The binder covered a surface built mostly from β-strands, where aromatic and aliphatic side chains lay among charged ones. This surface belonged to a CHRD domain-containing protein from Bacillus, and the binder was an antibody Fv with a heavy chain (HC) and a light chain (LC).

Target sequence: MFFSNLCGVEEVPAVETMARGKAYFVLSQDNRSLEFKLRLYALDQVTMGHLHLGPKGTNGPVVGFLFGPIEKPISIEYAIFTGEITQANLAGSLAGHSLRDLVNEINVENIYINVRTVQHPSGEIRGQLSSCCC

Starting Fv: VH: QVQLVQSGAEVKKPGSSVKVSCKSSGGSIRINPISWVRQAPGQGLDWMGGIDVLFKSTAYAQKFQGRVTISADIFSNTAYMELNSLTSEDTAVYFCARPLAYISPNFKPVWGQGTTVTVSS VL: QSALTQPPAVSGTPGQRVTISCSGSDSNIGSYYVNWYQQFPGTAPKLLIYSNNQRPSVVPDRFSGSKSGTSASLAISGLQSEDEAEYYCAALGSDLTKWVFGGGTQLTVL

Modelled complex:
Amino acid sequence: MFFSNLCGVEEVPAVETMARGKAYFVLSQDNRSLEFKLRLYALDQVTMGHLHLGPKGTNGPVVGFLFGPIEKPISIEYAIFTGEITQANLAGSLAGHSLRDLVNEINVENIYINVRTVQHPSGEIRGQLSSCCC
Amino acid sequence: QVQLVQSGAEVKKPGSSVKVSCKSSGGSIRINPISWVRQAPGQGLDWMGGIDVLFKSTAYAQKFQGRVTISADIFSNTAYMELNSLTSEDTAVYFCARPLAYISPNFKPVWGQGTTVTVSS
Amino acid sequence: QSALTQPPAVSGTPGQRVTISCSGSDSNIGSYYVNWYQQFPGTAPKLLIYSNNQRPSVVPDRFSGSKSGTSASLAISGLQSEDEAEYYCAALGSDLTKWVFGGGTQLTVL
């Protein structure tokens, strides 16, 4: 299982927001998808969520699509987003690569999650993915 | 591709219990919640309860509280619904489902094929 | 008694626009996302609309949903004979384990 805490201070540059998130990623039993659940709090007009390549404190390219763009942005006090990443969802430098290549980047903490809103089109909350059980 | 495959049809006597299984393939029940919904002949959809294994949360409809038990086995990737003290009014098709939460373009909402339970006096 | 109220029946003719209403309360529709399901006899329900107004890519664009306050509506434009089915609104709690269904609406295509 991979985990991330998302907050505004992890954005580059940091974003002042009360919004928070937690992300959970699990390999499916057939190893053909990386299934995810996002717990999102206090977000106004959510538009999209992505995986990016890059270490903590840097901005990097999109390498995976989690959700969106949402045609009619939604505002949430508390919501759970679910879905999956397959080879077809990989983009940028991971386009045409295997799901294993994505997992290898996660294992070296080189993948982060970014959640975007209308007010913060480059991201409102962000967190690094890791295999840590904390 | 996610599928929910349920156990076969059952014929039960009043006062007995039934346990219906719902095996998930392609999707983990560790992270994806499972709900149980029944439909009596000629009637609407009647939510019974649901389980979220990751968040250790189980919820039951008030109508079934005390008679229904919903559980999951992560090892077999299978959810279960057990309904006790059956009466003829419990004759229905029982569905398990992976409900769609919020927007997720890659999420595949899925219902099991249904399990017919007949309670004959 | 369903917590969400739908008309038991609605009818229309081919090409017509029809709407199916769903009335609830602050504790369900007012607080939660609304889904719509289509069900043919002897089959499991099929998702038509999620998150109030979002449509899966496999669902024709003549199906649309809306939500206002404690009420929701499903609209079907360009009505076709194959649209004859039972339709359910549902409200899904944020914990994803609590589901509230409407009583269903039988759509007849005349």

All structures and binding outcomes were computed, and none was checked by experiment. Numbering runs sequentially along each chain, and residues without an HC or LC label belong to the target. Each step was compared with the parent sequence, the best design up to that point.

## Step 1: HC F55L/F107Q

The swaps HC F55L/F107Q were predicted to leave the Fv binding more tightly. In CDR-H2, HC F55 had rested against Y24, K37, R39 and I80; the smaller leucine kept Y24 and R39, while HC L54 picked up K37. In CDR-H3, HC Q107 replaced the phenylalanine's packing against T82 and G83 with a hydrogen bond to T82, plausibly suiting that polar residue. Neither swap was tested alone, and both were carried forward.

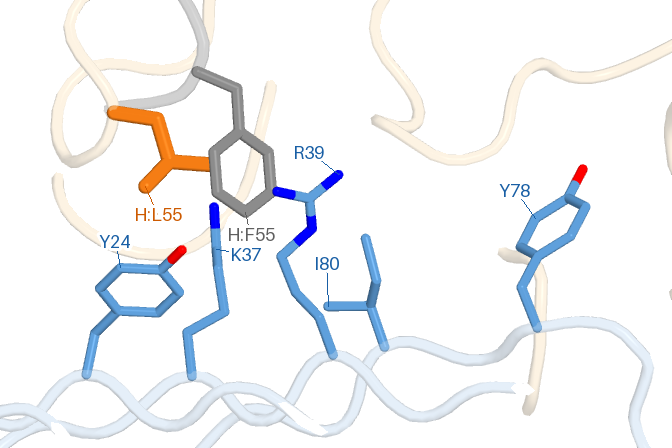
HC F55L, with the old side chain gray, the new one orange, and target residues including Y24, K37 and R39 blue. Throughout, dashed lines are the polar contacts of just the one model drawn; the description keeps to bonds found in a majority of the models.

## Step 2: HC I31L/LC L96I

With HC I31L/LC L96I, predicted binding weakened sharply. HC I31 had contacted E35, F36 and T82 and made a backbone hydrogen bond with K37, while LC L96 had leaned on I80. The variant could not be placed reliably and was dropped. Both swaps preserved size and hydrophobicity, suggesting that branching mattered at one or both sites.

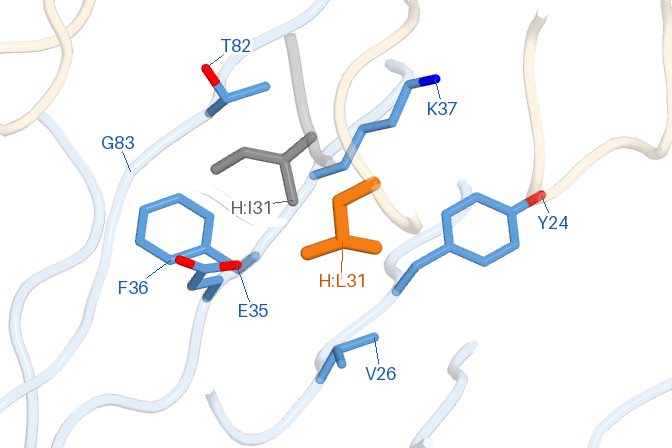
HC I31L beside E35, F36, K37 and T82.

## Step 3: HC A101K

For HC A101K, the computed verdict was a large loss. The alanine had made no stable contact with the target, and the rejected variant had no dependable binding geometry, so contacts did not explain the result. A long, charged side chain may have fitted poorly in this part of CDR-H3.

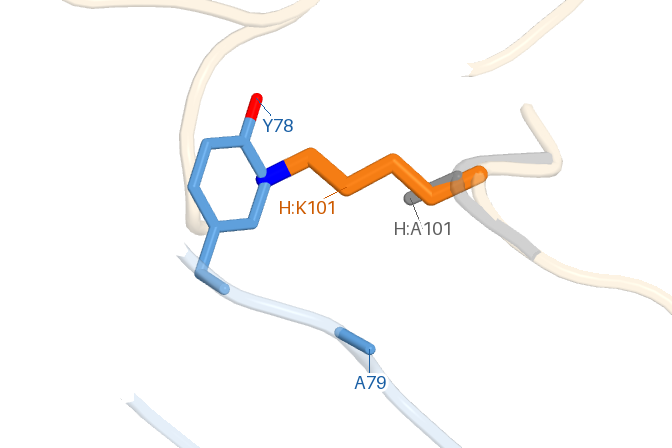
HC A101K near Y78 and A79, with the variant superimposed on the parent pose.

## Step 4: LC L96K

LC L96K was expected to leave the Fv binding far less tightly. The leucine had formed a hydrophobic contact with I80, whereas lysine gave no trustworthy complex. Its charge probably made it a poor partner for isoleucine, and leucine was retained.

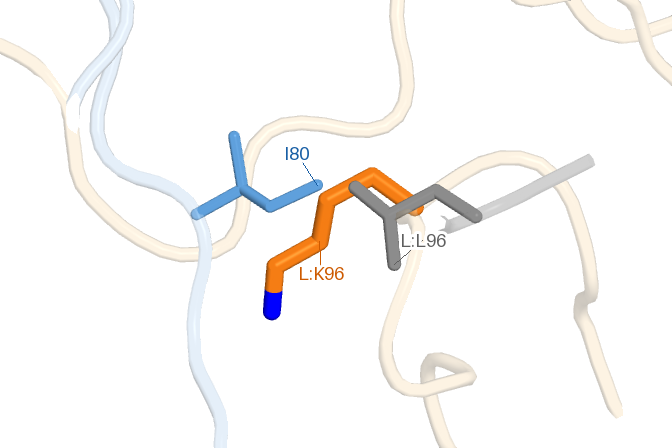
LC L96K beside I80.

## Step 5: HC Q107I/LC L96I

With HC Q107I/LC L96I, modelled binding fell steeply. One swap removed the glutamine that had hydrogen-bonded to T82, and the other reshaped the side chain facing I80. No convincing pose emerged, and neither was kept. LC L96I had now featured in two large losses, though never alone, so its share remained uncertain.

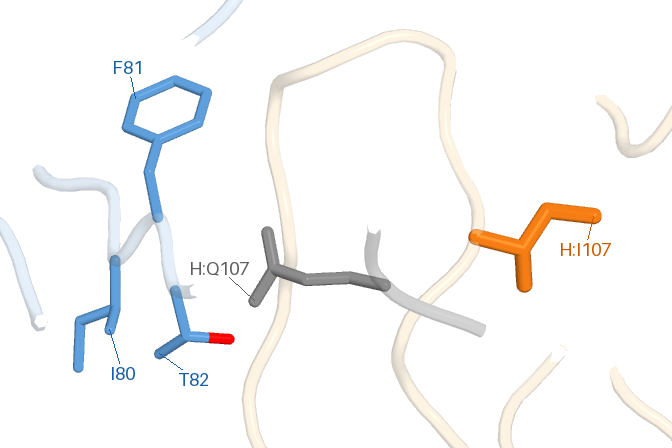
HC Q107I near I80, F81 and T82, overlaid on the parent pose.

## Step 6: HC D52G

HC D52G was evaluated next, and the prediction was a heavy loss. The aspartate had formed a salt bridge with K37, which glycine could not supply, and the variant's position on the target was unresolved. Lost charge pairing was the simplest explanation, although glycine may also have loosened CDR-H2. The aspartate stayed.

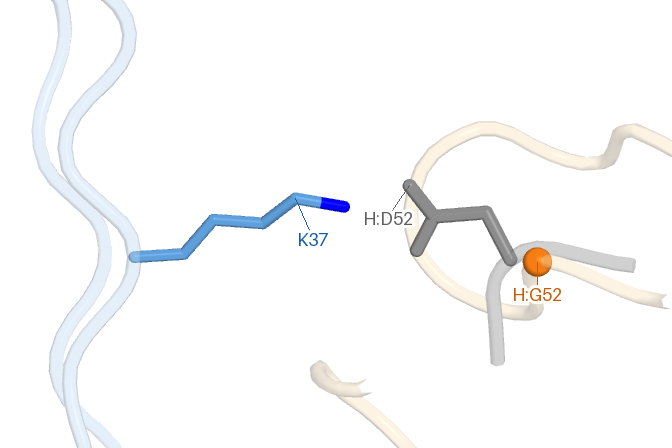
HC D52G opposite K37.

## Step 7: HC Y102S

HC Y102S was predicted to leave the Fv binding less tightly. The tyrosine had lain against I70 and F81; serine instead hydrogen-bonded to the I80 backbone. The Fv shifted, bringing HC I103 onto I74 and separating HC L55 from R39. These new contacts apparently did not repay the loss of a broad aromatic surface, and the swap was discarded.

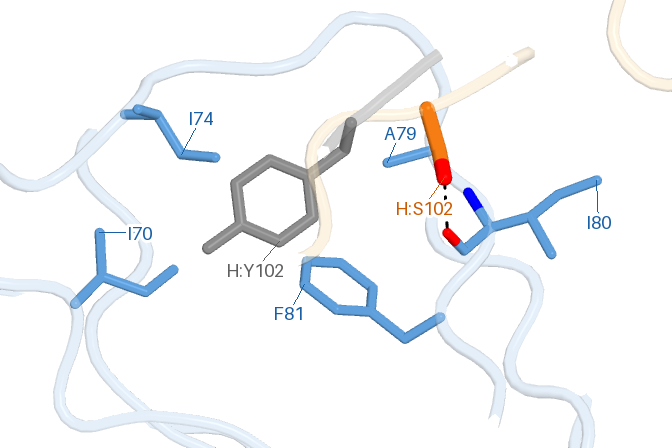
HC Y102S among I70, I74, I80 and F81.

## Step 8: HC L55Y

With HC L55Y, computed binding weakened greatly. Leucine had touched Y24 and R39, but tyrosine yielded no reliable arrangement and was rejected. Because phenylalanine had been accommodated here in the starting Fv, ring size alone seemed an incomplete explanation; the added hydroxyl may have been crowded or left without a partner.

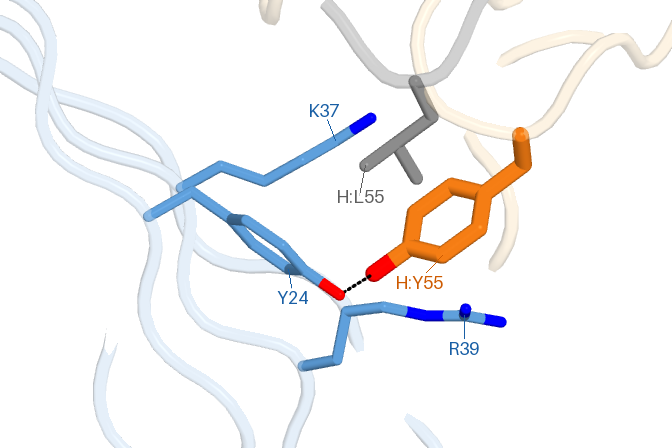
HC L55Y beside Y24, K37 and R39.

## Step 9: HC P105F

For HC P105F, the predicted verdict was a gain. Proline had made no persistent contact, whereas phenylalanine brushed F65, L66, F67, E84 and N89. The ring may have benefited from the hydrophobic residues in that group, but the contacts were light, and freeing the backbone from proline could have mattered as much. The swap joined the parent sequence.

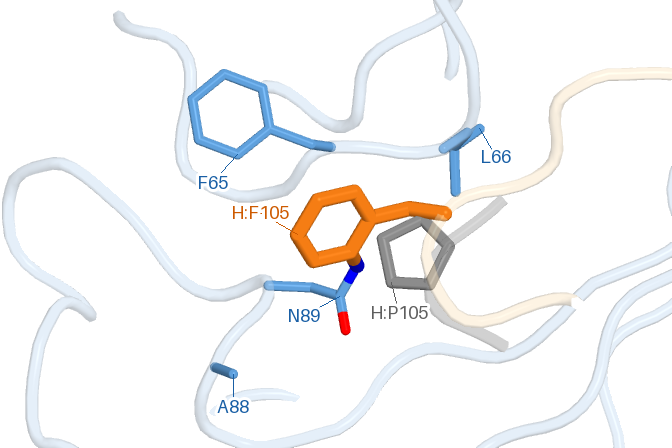
HC P105F near F65, L66 and N89, with the earlier binder superimposed on the new pose.

## Step 10: HC P33T/N106V

HC P33T/N106V left the Fv binding less tightly in the model. HC T33 only grazed K37, as the proline had, while HC V106 met G83 where the asparagine had met E84. As the Fv moved, HC R30 reached V26 and HC D52 gained a salt bridge with R39, but HC N32 lost its hydrogen bond to E35 and HC L55 left R39. This rearrangement could not be assigned to either swap, and both were dropped.

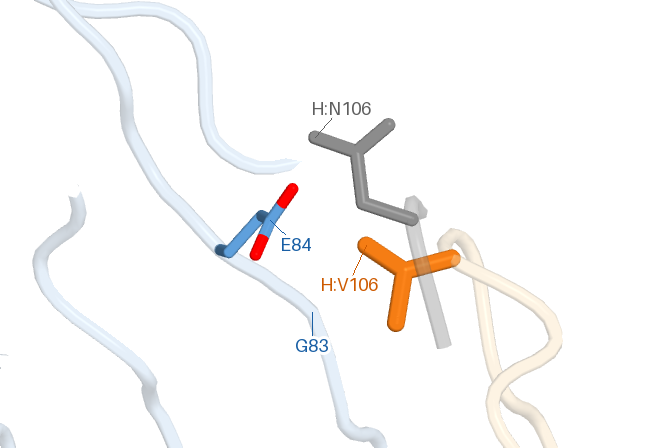
HC N106V beside G83 and E84, with the earlier binder overlaid on the new pose.

## Step 11: HC I31T

With HC I31T, expected binding declined severely. The isoleucine had nestled among Y24, V26, E35, F36 and K37, with a backbone hydrogen bond to the last. Threonine gave no credible complex and was not kept. It shared isoleucine's β-branching but was smaller and polar, implying that this site needed hydrophobic bulk.

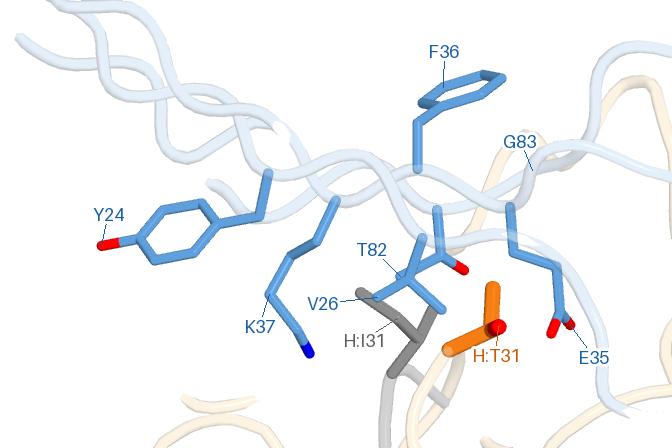
HC I31T among Y24, V26, E35, F36 and K37, placed on the parent pose.

## Step 12: HC S28G/F105D

The computed verdict on HC S28G/F105D was roughly neutral. HC G28 preserved the backbone hydrogen bond to E35, which evidently did not need the serine side chain. HC D105 gave up the phenylalanine's faint contacts and formed no lasting ones. Unless the swaps offset each other, the earlier gain at HC 105 may have owed more to removing proline than to adding a ring. The parent sequence was unchanged.

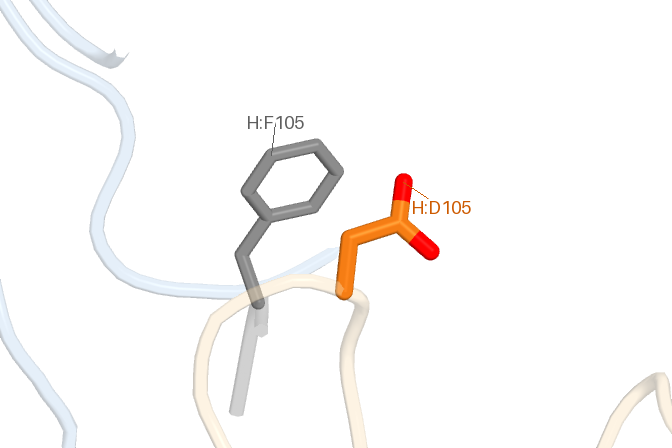
HC F105D, with the earlier binder overlaid on the new pose and no target residue near enough to draw.

## Step 13: HC R30Y

HC R30Y was predicted to leave the Fv binding much more tightly. Arginine had contacted only M1, whereas tyrosine spanned M1 and V26. An uncharged ring probably matched these two nonpolar side chains better than a flexible, charged one did. The swap was carried forward.

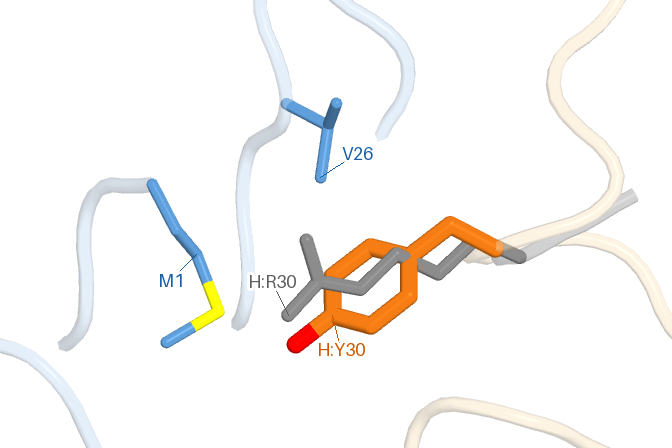
HC R30Y beside M1 and V26.

## Step 14: HC I103V/S104R

With HC I103V/S104R, modelled binding weakened. The shorter HC V103 retained F81 and the main-chain hydrogen bond with T82 but no longer reached I70 or I74. HC R104 merely skimmed T82, to which serine had hydrogen-bonded. HC L54 gained contact with K37, but I80 lost both its packing with HC A101 and its main-chain bond with HC Y102. Either swap could have unsettled the loop, and neither was kept.

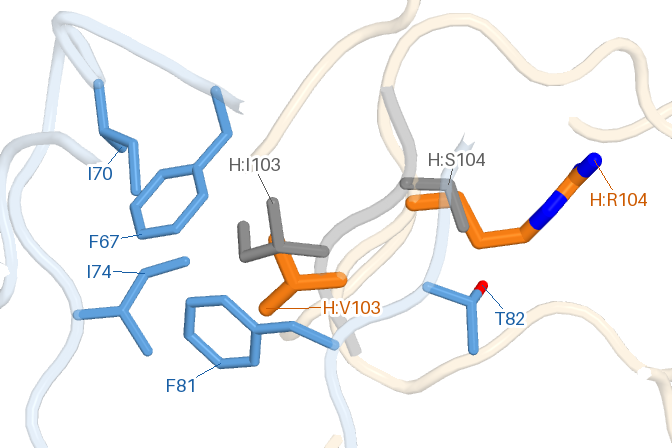
HC I103V/S104R near I70, I74, F81 and T82.

## What the predictions favored

The best design carried HC R30Y/F55L/P105F/F107Q and an unchanged LC. Its interface was modelled with confidence, and its predicted binding was far better than that of the starting Fv.

Final Fv: VH: QVQLVQSGAEVKKPGSSVKVSCKSSGGSIYINPISWVRQAPGQGLDWMGGIDVLLKSTAYAQKFQGRVTISADIFSNTAYMELNSLTSEDTAVYFCARPLAYISFNQKPVWGQGTTVTVSS VL: QSALTQPPAVSGTPGQRVTISCSGSDSNIGSYYVNWYQQFPGTAPKLLIYSNNQRPSVVPDRFSGSKSGTSASLAISGLQSEDEAEYYCAALGSDLTKWVFGGGTQLTVL

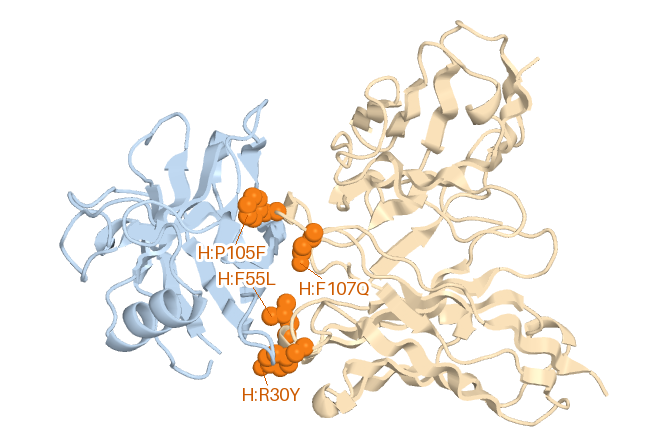
The final complex, with the target pale blue, the binder pale orange and the changed side chains as orange spheres.

The HC carried most of the interface, in two patches. In the first, the predictions favored tyrosine at HC 30 over M1 and V26, isoleucine at HC 31 against Y24, V26 and E35 to K37, and aspartate at HC 52 paired with K37. Leucines at HC 54 and HC 55 covered Y24 and R39.

In the second, CDR-H3 ran along a target strand, making main-chain hydrogen bonds with I80, T82 and E84. The favored loop had a small residue at HC 101, an aromatic at HC 102, isoleucine at HC 103 reaching I70 and I74, and polar partners for T82 at HC 104 and HC 107. HC F105 ended up against L66 and F67, although a proline-free backbone may have mattered more than its ring.

The predictions disfavored lysine at HC 101 or LC 96, tyrosine at HC 55, glycine at HC 52, and smaller polar residues at HC 31 or HC 102. Even conservative exchanges among leucine, isoleucine and valine, tested only in pairs of swaps, accompanied predicted losses, suggesting that this surface selected for shape as well as hydrophobicity.